Mutations in a nanobody against a bacterial DUF2200 protein

The nanobody covers a largely helical surface of a bacterial DUF2200 domain-containing protein, where aromatic and aliphatic side chains lie among charged residues and beside a cysteine-bearing loop. All structures described here, and all gains, losses and ties in binding, are computed rather than measured.

Target sequence: MAPHRIFGMTFASIYPHYVAKVERKGHTVEELHTVITWLTGYDEAGIAQTLADERTMEDFFAQAPAMNPHTGLITGVICGVRVEEIEDPLMQQIRWMDKLVDEVARGKKMTSILRAPAA

Starting nanobody: EVQLLESGGGEVQPGGSLRLSCAASGFSISIYGMSWYRQAPGKQREWVSTIAIDGVTFYAESVKGRFTISRDNAKNTLYLQMSSLRAEDTAVYYCAATDPFDTLYNPRYEGDIEYWGQGTLVTVKP

Computed backbone of the complex, before any changes:
Amino acid sequence: MAPHRIFGMTFASIYPHYVAKVERKGHTVEELHTVITWLTGYDEAGIAQTLADERTMEDFFAQAPAMNPHTGLITGVICGVRVEEIEDPLMQQIRWMDKLVDEVARGKKMTSILRAPAA
Amino acid sequence: EVQLLESGGGEVQPGGSLRLSCAASGFSISIYGMSWYRQAPGKQREWVSTIAIDGVTFYAESVKGRFTISRDNAKNTLYLQMSSLRAEDTAVYYCAATDPFDTLYNPRYEGDIEYWGQGTLVTVKP
């Protein structure tokens, strides 16, 4: 089927909306970058590079240094869809990021947002 | 301080036209997905149209070809141009600002609407 149009949008075009979403709820770019880094392995320099080279969302995830091994623990609803039920791998990766950013904006504790297996 | 204020409603004959405006204050509409909803007396609120952050527009089947959504980010105003109006278009029309990503994925998802307007009444006379 035709790929969703978000796959070809640049991460640089999406990022300001993530910043706005967390900041209007009183949260910070530092918190935003924490969840991006946890999910994808991009550090601060890596995030800056993805913005400067205007890579697409598809390339953003394809070139991620280290997708987190605990992404399977990301569950719940974003935009009416349960993220764990998404079949398209790239859509799921995008929705994982959306879900984590939404949790930052809603004020969840970072220790809850950054999923870890039970001790 | 955050406000969405609709205007332009009124009475119109069938086949007529109206242009609704929704002026935003306290925030920039450019960082939101923007939508129109309507609620007729005794009915559930229904989605009418959405303009996504990338400018792509979506319409409910019942209004497609007759209504045009647009926005002017410089004036911080959302518009709905309505033409070929019918009696079933009689409703209170609301503008809404929502999570910009919801409008990319599902243009009529209302679960994350952050701001609603107060509404403007459109009445199409018999």
């Amino acid at each position: 089927m035709a790929p969703h149009r978000i796959f070809g949008m640049t991460f640089a075009s999406i990022y300001p909306h993530y910043v706005a979403k967390v900041e209007r709820k009183g949260h910070t770019v530092e918190e935003l970058h924490t969840v991006i880094t946890w999910l994808t392995g991009y550090d601060e320099a890596g995030i800056a590079q993805t913005l400067a080279d205007e890579r697409t969302m598809e390339d953003f995830f394809a070139q991620a240094p280290a997708m987190n091994p605990h992404t399977g623990l990301i569950t719940g609803v974003i935009c009416g869809v349960r993220v764990e039920e998404i079949e398209d791998p790239l859509m799921q990766q995008i929705r994982w990021m959306d879900k984590l950013v939404d949790e930052v904006a809603r004020g969840k504790k970072m220790t809850s947002i950054l999923r870890a297996p039970a001790a | 301080e955050v406000q969405l204020l609709e205007s332009g409603g009124g009475e119109v004959q069938p086949g007529g036209s109206l242009r609704l405006s929704c002026a935003a204050s306290g925030f920039s509409i450019s960082i939101y997905g923007m939508s129109w909803y309507r609620q007729a007396p005794g009915k559930q609120r229904e989605w009418v149209s959405t303009i996504a952050i990338d400018g792509v527009t979506f319409y409910a089947e019942s209004v497609k070809g007759r209504f045009t959504i647009s926005r002017d980010n410089a004036k911080n105003t959302l518009y709905l141009q309505m033409s070929s109006l019918r009696a079933e278009d009689t409703a209170v029309y609301y503008c809404a600002a929502t999570d910009p990503f919801d409008t990319l994925y599902n243009p009529r998802y209302e679960g994350d609407i952050e701001y609603w307007g107060q509404g403007t009444l459109v009445t199409v006379k018999p």

Residues are numbered sequentially along each chain, not by an antibody scheme. Every mutation is in the binder and is made on the current lead, initially the starting nanobody.

The first mutant is D54P/Y105K. In CDR2, D54 forms a salt bridge with target R5, while Y105 in CDR3 rests against target I6, M91, R95 and D98 and hydrogen-bonds to D98. Carrying both mutations, the nanobody is probably a far weaker binder than the current lead. No reliable bound structure emerges. Losing either the charge pair or the well-packed ring could be responsible.

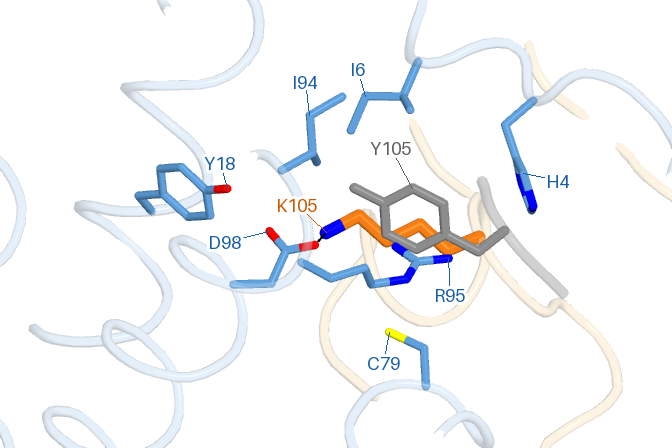
Y105K is shown near target I6, R95 and D98, with the old side chain gray, the new one orange and target residues blue. In every panel, a dashed line is a polar contact in that particular model; the text goes by what most predictions agree on, which may be fewer bonds.

F101Y adds a hydroxyl to a CDR3 ring that sits against target I14, H17 and Y18. For this mutant, the predicted strength of binding shrinks. The tyrosine keeps target I14 and Y18 but exchanges H17 for D98, suggesting that the hydroxyl shifts the ring out of a better fit.

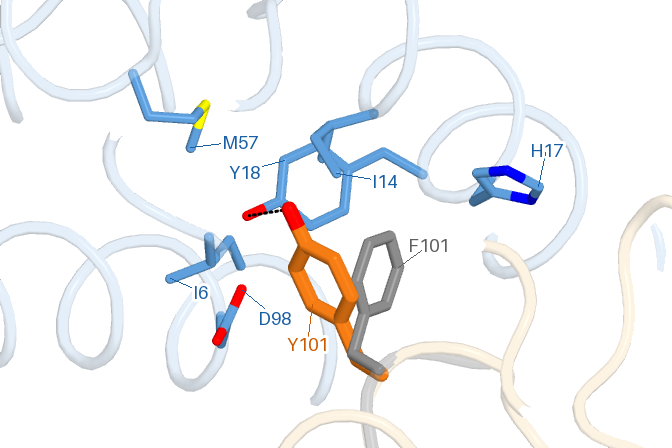
F101Y is shown among target I14, H17, Y18 and D98.

D99Y/D102F makes two CDR3 aspartates aromatic. Binder D99 pairs with target K21, though it also lies near the like-charged target D102, and the binder's own D102 touches target C79. Modelled binding is greatly diminished, and the nanobody cannot be placed with confidence. The salt bridge may be worth more than the nearby repulsion costs, although added bulk at either position could also interfere.

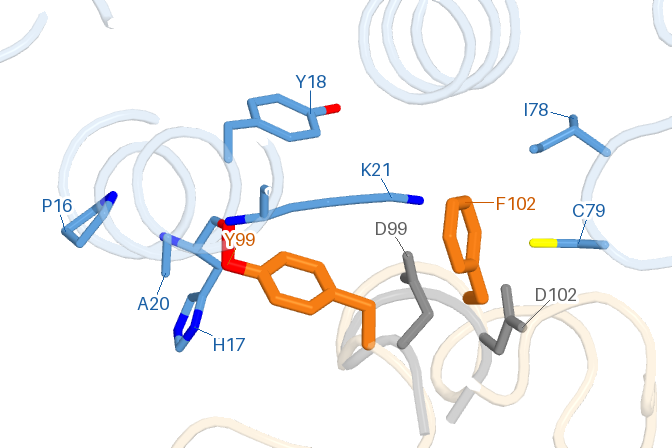
D99Y/D102F is shown with target H17, K21 and C79.

D102Y/E114W changes the residue beside target C79 and a CDR3 glutamate that forms salt bridges with target R24 and K25. With this pair, the nanobody is probably a stronger binder, and it becomes the current lead. Y102 still touches target C79, while W114 lies against target K21 and R24, and binder Y32 loses its hydrogen bond to that arginine. A broad indole may suit the long hydrocarbon stems and positive charges of these side chains, but this mutant alone cannot divide the credit.

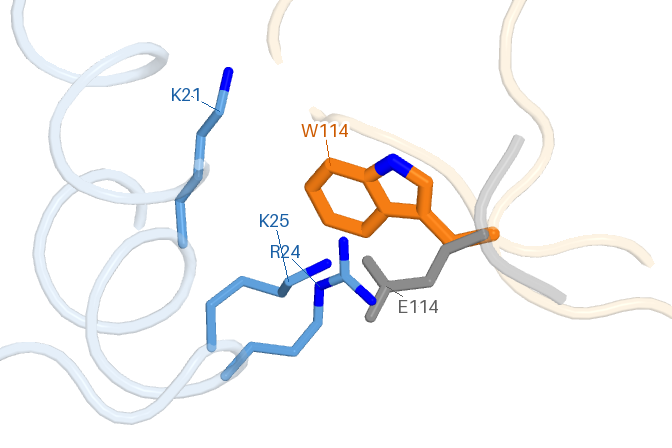
E114W is shown beside target K21, R24 and K25.

W114P replaces the indole lying on target K21 and R24 with proline. Predicted binding weakens. Proline reaches only R24, and contacts shift elsewhere, with binder I53 leaving target H17. Its smaller surface and constrained backbone probably cover this helix less well.

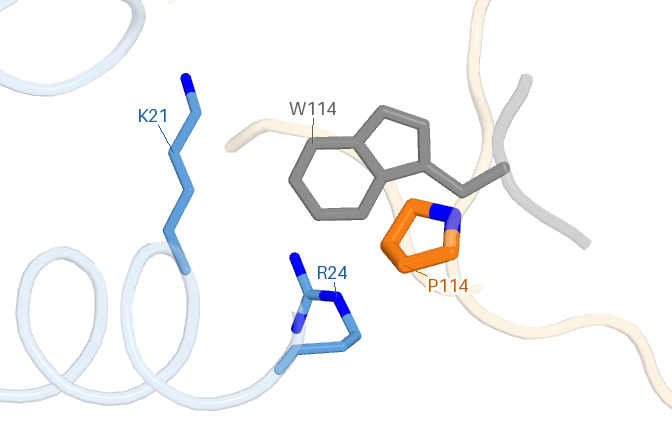
W114P is shown with target K21 and R24.

Y115L alters the next CDR3 residue, whose ring leans on target R24. Computed binding is diminished by the change. Leucine makes no lasting contact with the target, which suggests that a flat ring suits the arginine better than a shorter, branched side chain.

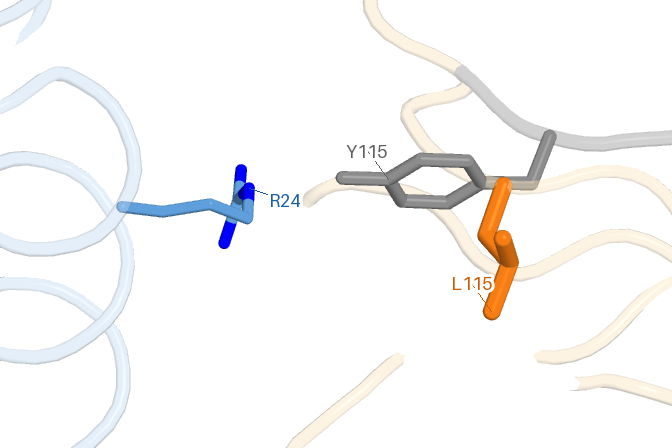
Y115L is shown next to target R24.

I53T/N106Y changes a CDR2 isoleucine that contacts target M9 and H17 and a CDR3 asparagine that only grazes target C79. Carrying these mutations, the nanobody is probably a much weaker binder than the current lead. No dependable complex is available to explain why, although lost hydrophobic contact at 53 and crowding at 106 are both plausible.

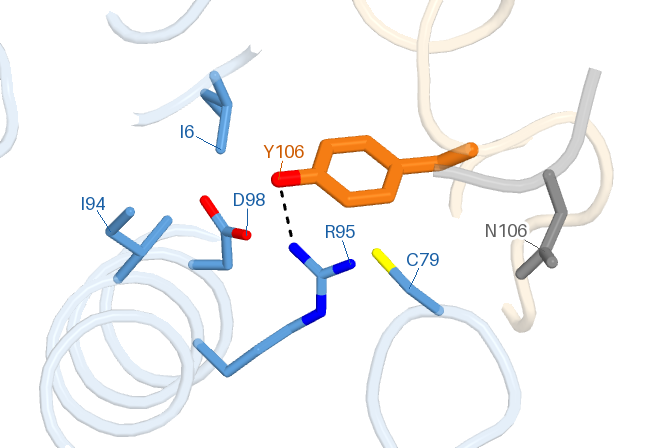
N106Y is shown near target I6, C79 and R95.

S30L/F101Y combines a change in CDR1, where S30 just brushes target H17, with the added hydroxyl on the ring facing target I14, H17 and Y18. For this mutant, predicted binding falls sharply, and the bound arrangement is uncertain. F101Y is unfavorable alone and probably contributes, while the effect of S30L is not isolated.

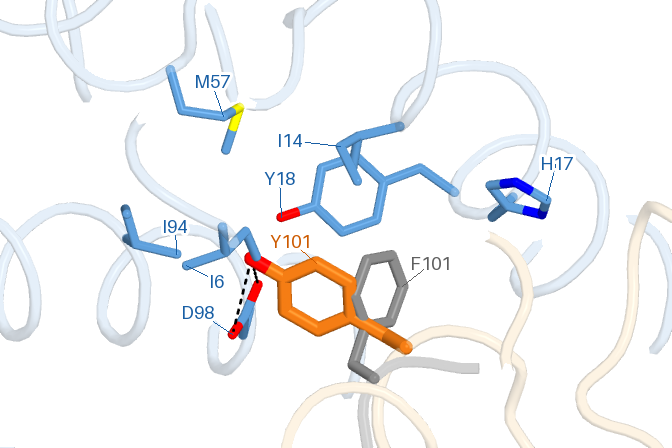
F101Y is shown with target I6, I14, H17, Y18 and D98.

Y102M replaces the ring touching target C79 with a flexible thioether. Modelled binding is enhanced, and this mutant, which retains W114, becomes the current lead. Methionine touches the same cysteine, so the contacts alone do not explain the gain. Its nonpolar chain may fit the target loop more closely.

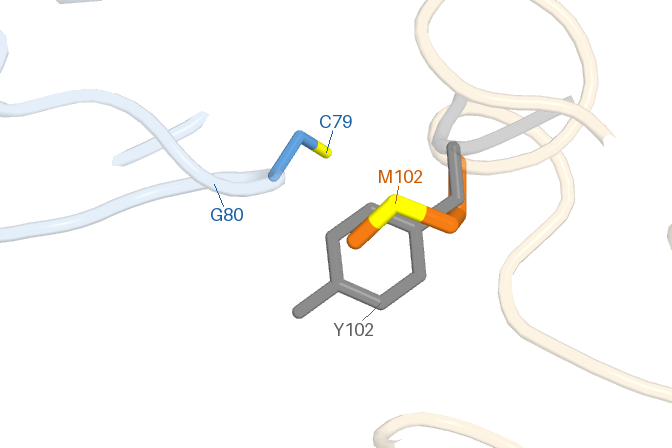
Y102M is shown beside target C79 and G80.

F101M/W114N removes the phenyl ring from target I14, H17 and Y18 and the indole from target K21 and R24. The resulting nanobody is probably a far weaker binder. M101 meets target I6, I14 and D98 but misses H17 and Y18, and N114 scarcely reaches target R24. Contacts gained by binder L104, Y105 and Y109 apparently cannot make up for the lost aromatic packing.

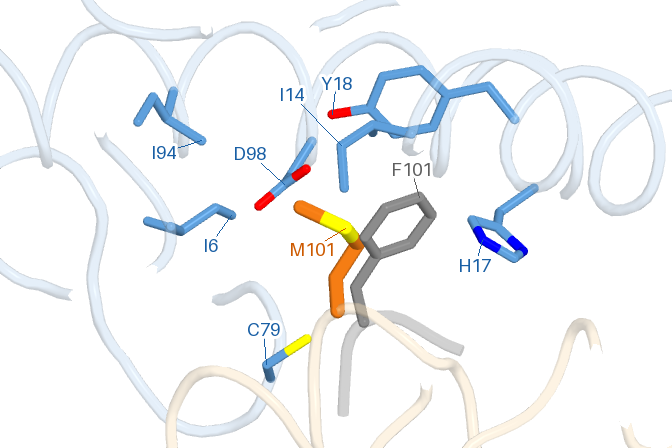
F101M is shown among target I6, I14, H17, Y18 and D98.

W114E restores the original glutamate in place of the tryptophan covering target K21 and R24. The predicted strength of binding drops steeply. Salt bridges to target R24 and K25 return, as does the hydrogen bond from binder Y32, but the packing by residue 114 is gone and binder Y115 leaves target R24. This single mutation implies that aromatic cover is worth more here than charge pairing, perhaps because water competes with exposed salt bridges.

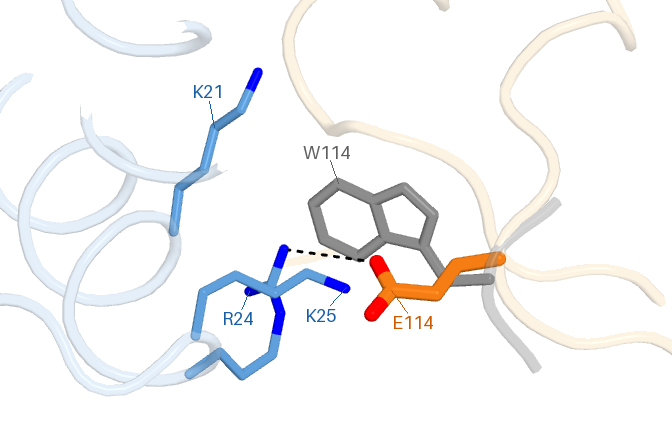
W114E is shown with target K21, R24 and K25.

F101L/W114D puts leucine at the site facing target I14, H17 and Y18, and aspartate at the site facing target K21 and R24. Computed binding is greatly reduced. L101 keeps only target Y18, D114 forms a salt bridge with target R24, and binder I31 loses target P16 and A20. Both smaller side chains probably leave useful surface uncovered.

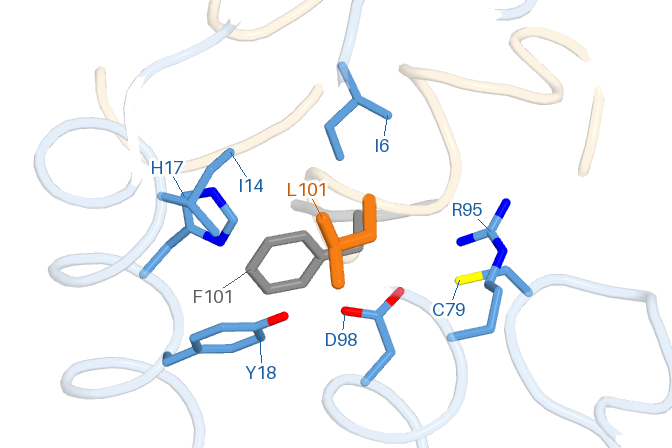
F101L is shown near target I14, H17 and Y18.

F58Y adds a hydroxyl to a CDR2 ring in marginal contact with target R5. Carrying it, the nanobody probably binds about as well as the current lead, and the mutation is not kept. The tyrosine hydrogen-bonds to target R5, a gain that may merely offset lost bonds to water.

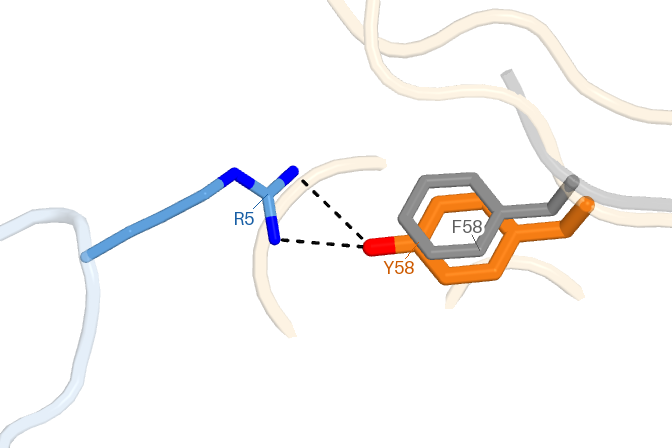
F58Y is shown beside target R5.

I53L moves the branch point of a side chain that rests on target H17 in the current lead. For this mutant, predicted binding shrinks greatly. Leucine contacts both target M9 and H17, so its own contacts do not explain the loss. However, binder I31 leaves target A20 and binder Y115 leaves target R24, suggesting that the new shape disturbs how the nanobody sits.

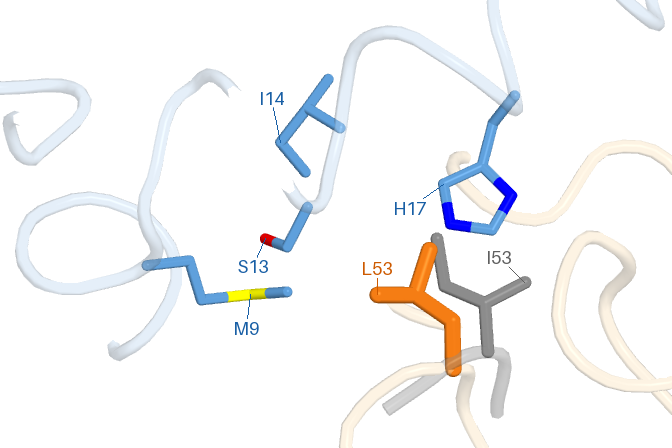
I53L is shown with target M9 and H17.

F101L/W114E replaces the ring on target I14, H17 and Y18 with leucine, and the indole on target K21 and R24 with glutamate. Modelled binding is strongly diminished. L101 retains target I14 and Y18 but not H17, while E114 touches and pairs with target R24, which binder Y115 no longer contacts. W114E causes a large predicted loss alone, so the leucine's share is uncertain.

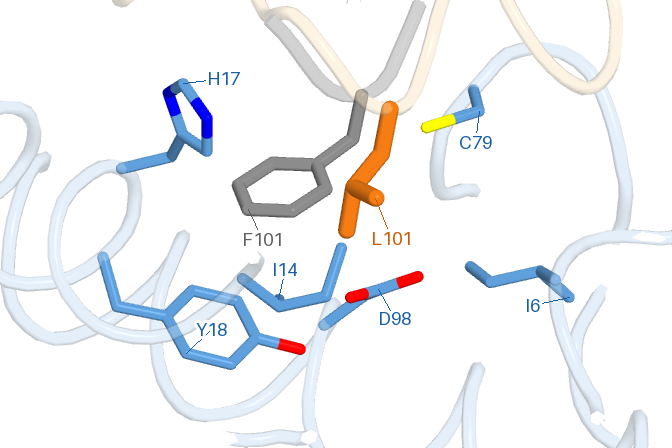
F101L is shown among target I6, I14, H17 and Y18.

The best design overall is D102M/E114W relative to the starting nanobody. It is predicted to bind far better than the start, with moderate confidence in the modelled interface.

Final nanobody: EVQLLESGGGEVQPGGSLRLSCAASGFSISIYGMSWYRQAPGKQREWVSTIAIDGVTFYAESVKGRFTISRDNAKNTLYLQMSSLRAEDTAVYYCAATDPFMTLYNPRYEGDIWYWGQGTLVTVKP

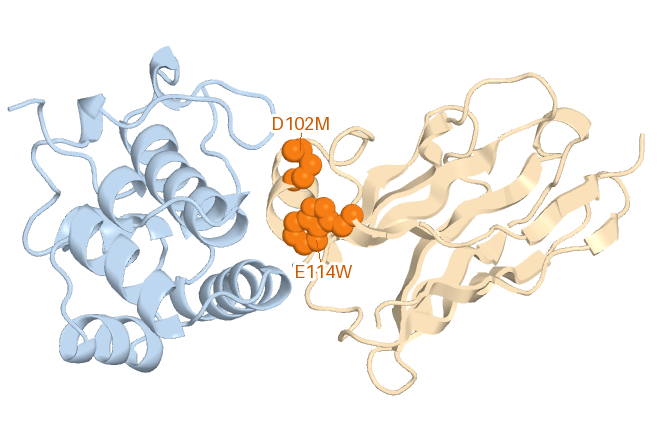
The final complex is shown with the target pale blue, the binder pale orange and the side chains from D102M/E114W as orange spheres.

The predictions favor an interface carried mainly by aromatic and nonpolar CDR3 residues. Phenylalanine is preferred at 101, against target I14, H17 and Y18, and no replacement tried shows the H17 contact. Tryptophan at 114 covers target K21 and R24, tyrosine at 115 also engages R24, and methionine at 102 does better than tyrosine against target C79. In CDR2, isoleucine is preferred to leucine at 53. Binder D54 and D99, paired with target R5 and K21, and binder Y105, bonded to target D98, also seem worth keeping, although that evidence comes only from double mutants.

The predictions argue against small or acidic residues at 114, however inviting the target's positive charges look, and against reshaping the side chains at 53 and 101. On this surface, they favor preserving close packing over adding a salt bridge or a peripheral hydrogen bond.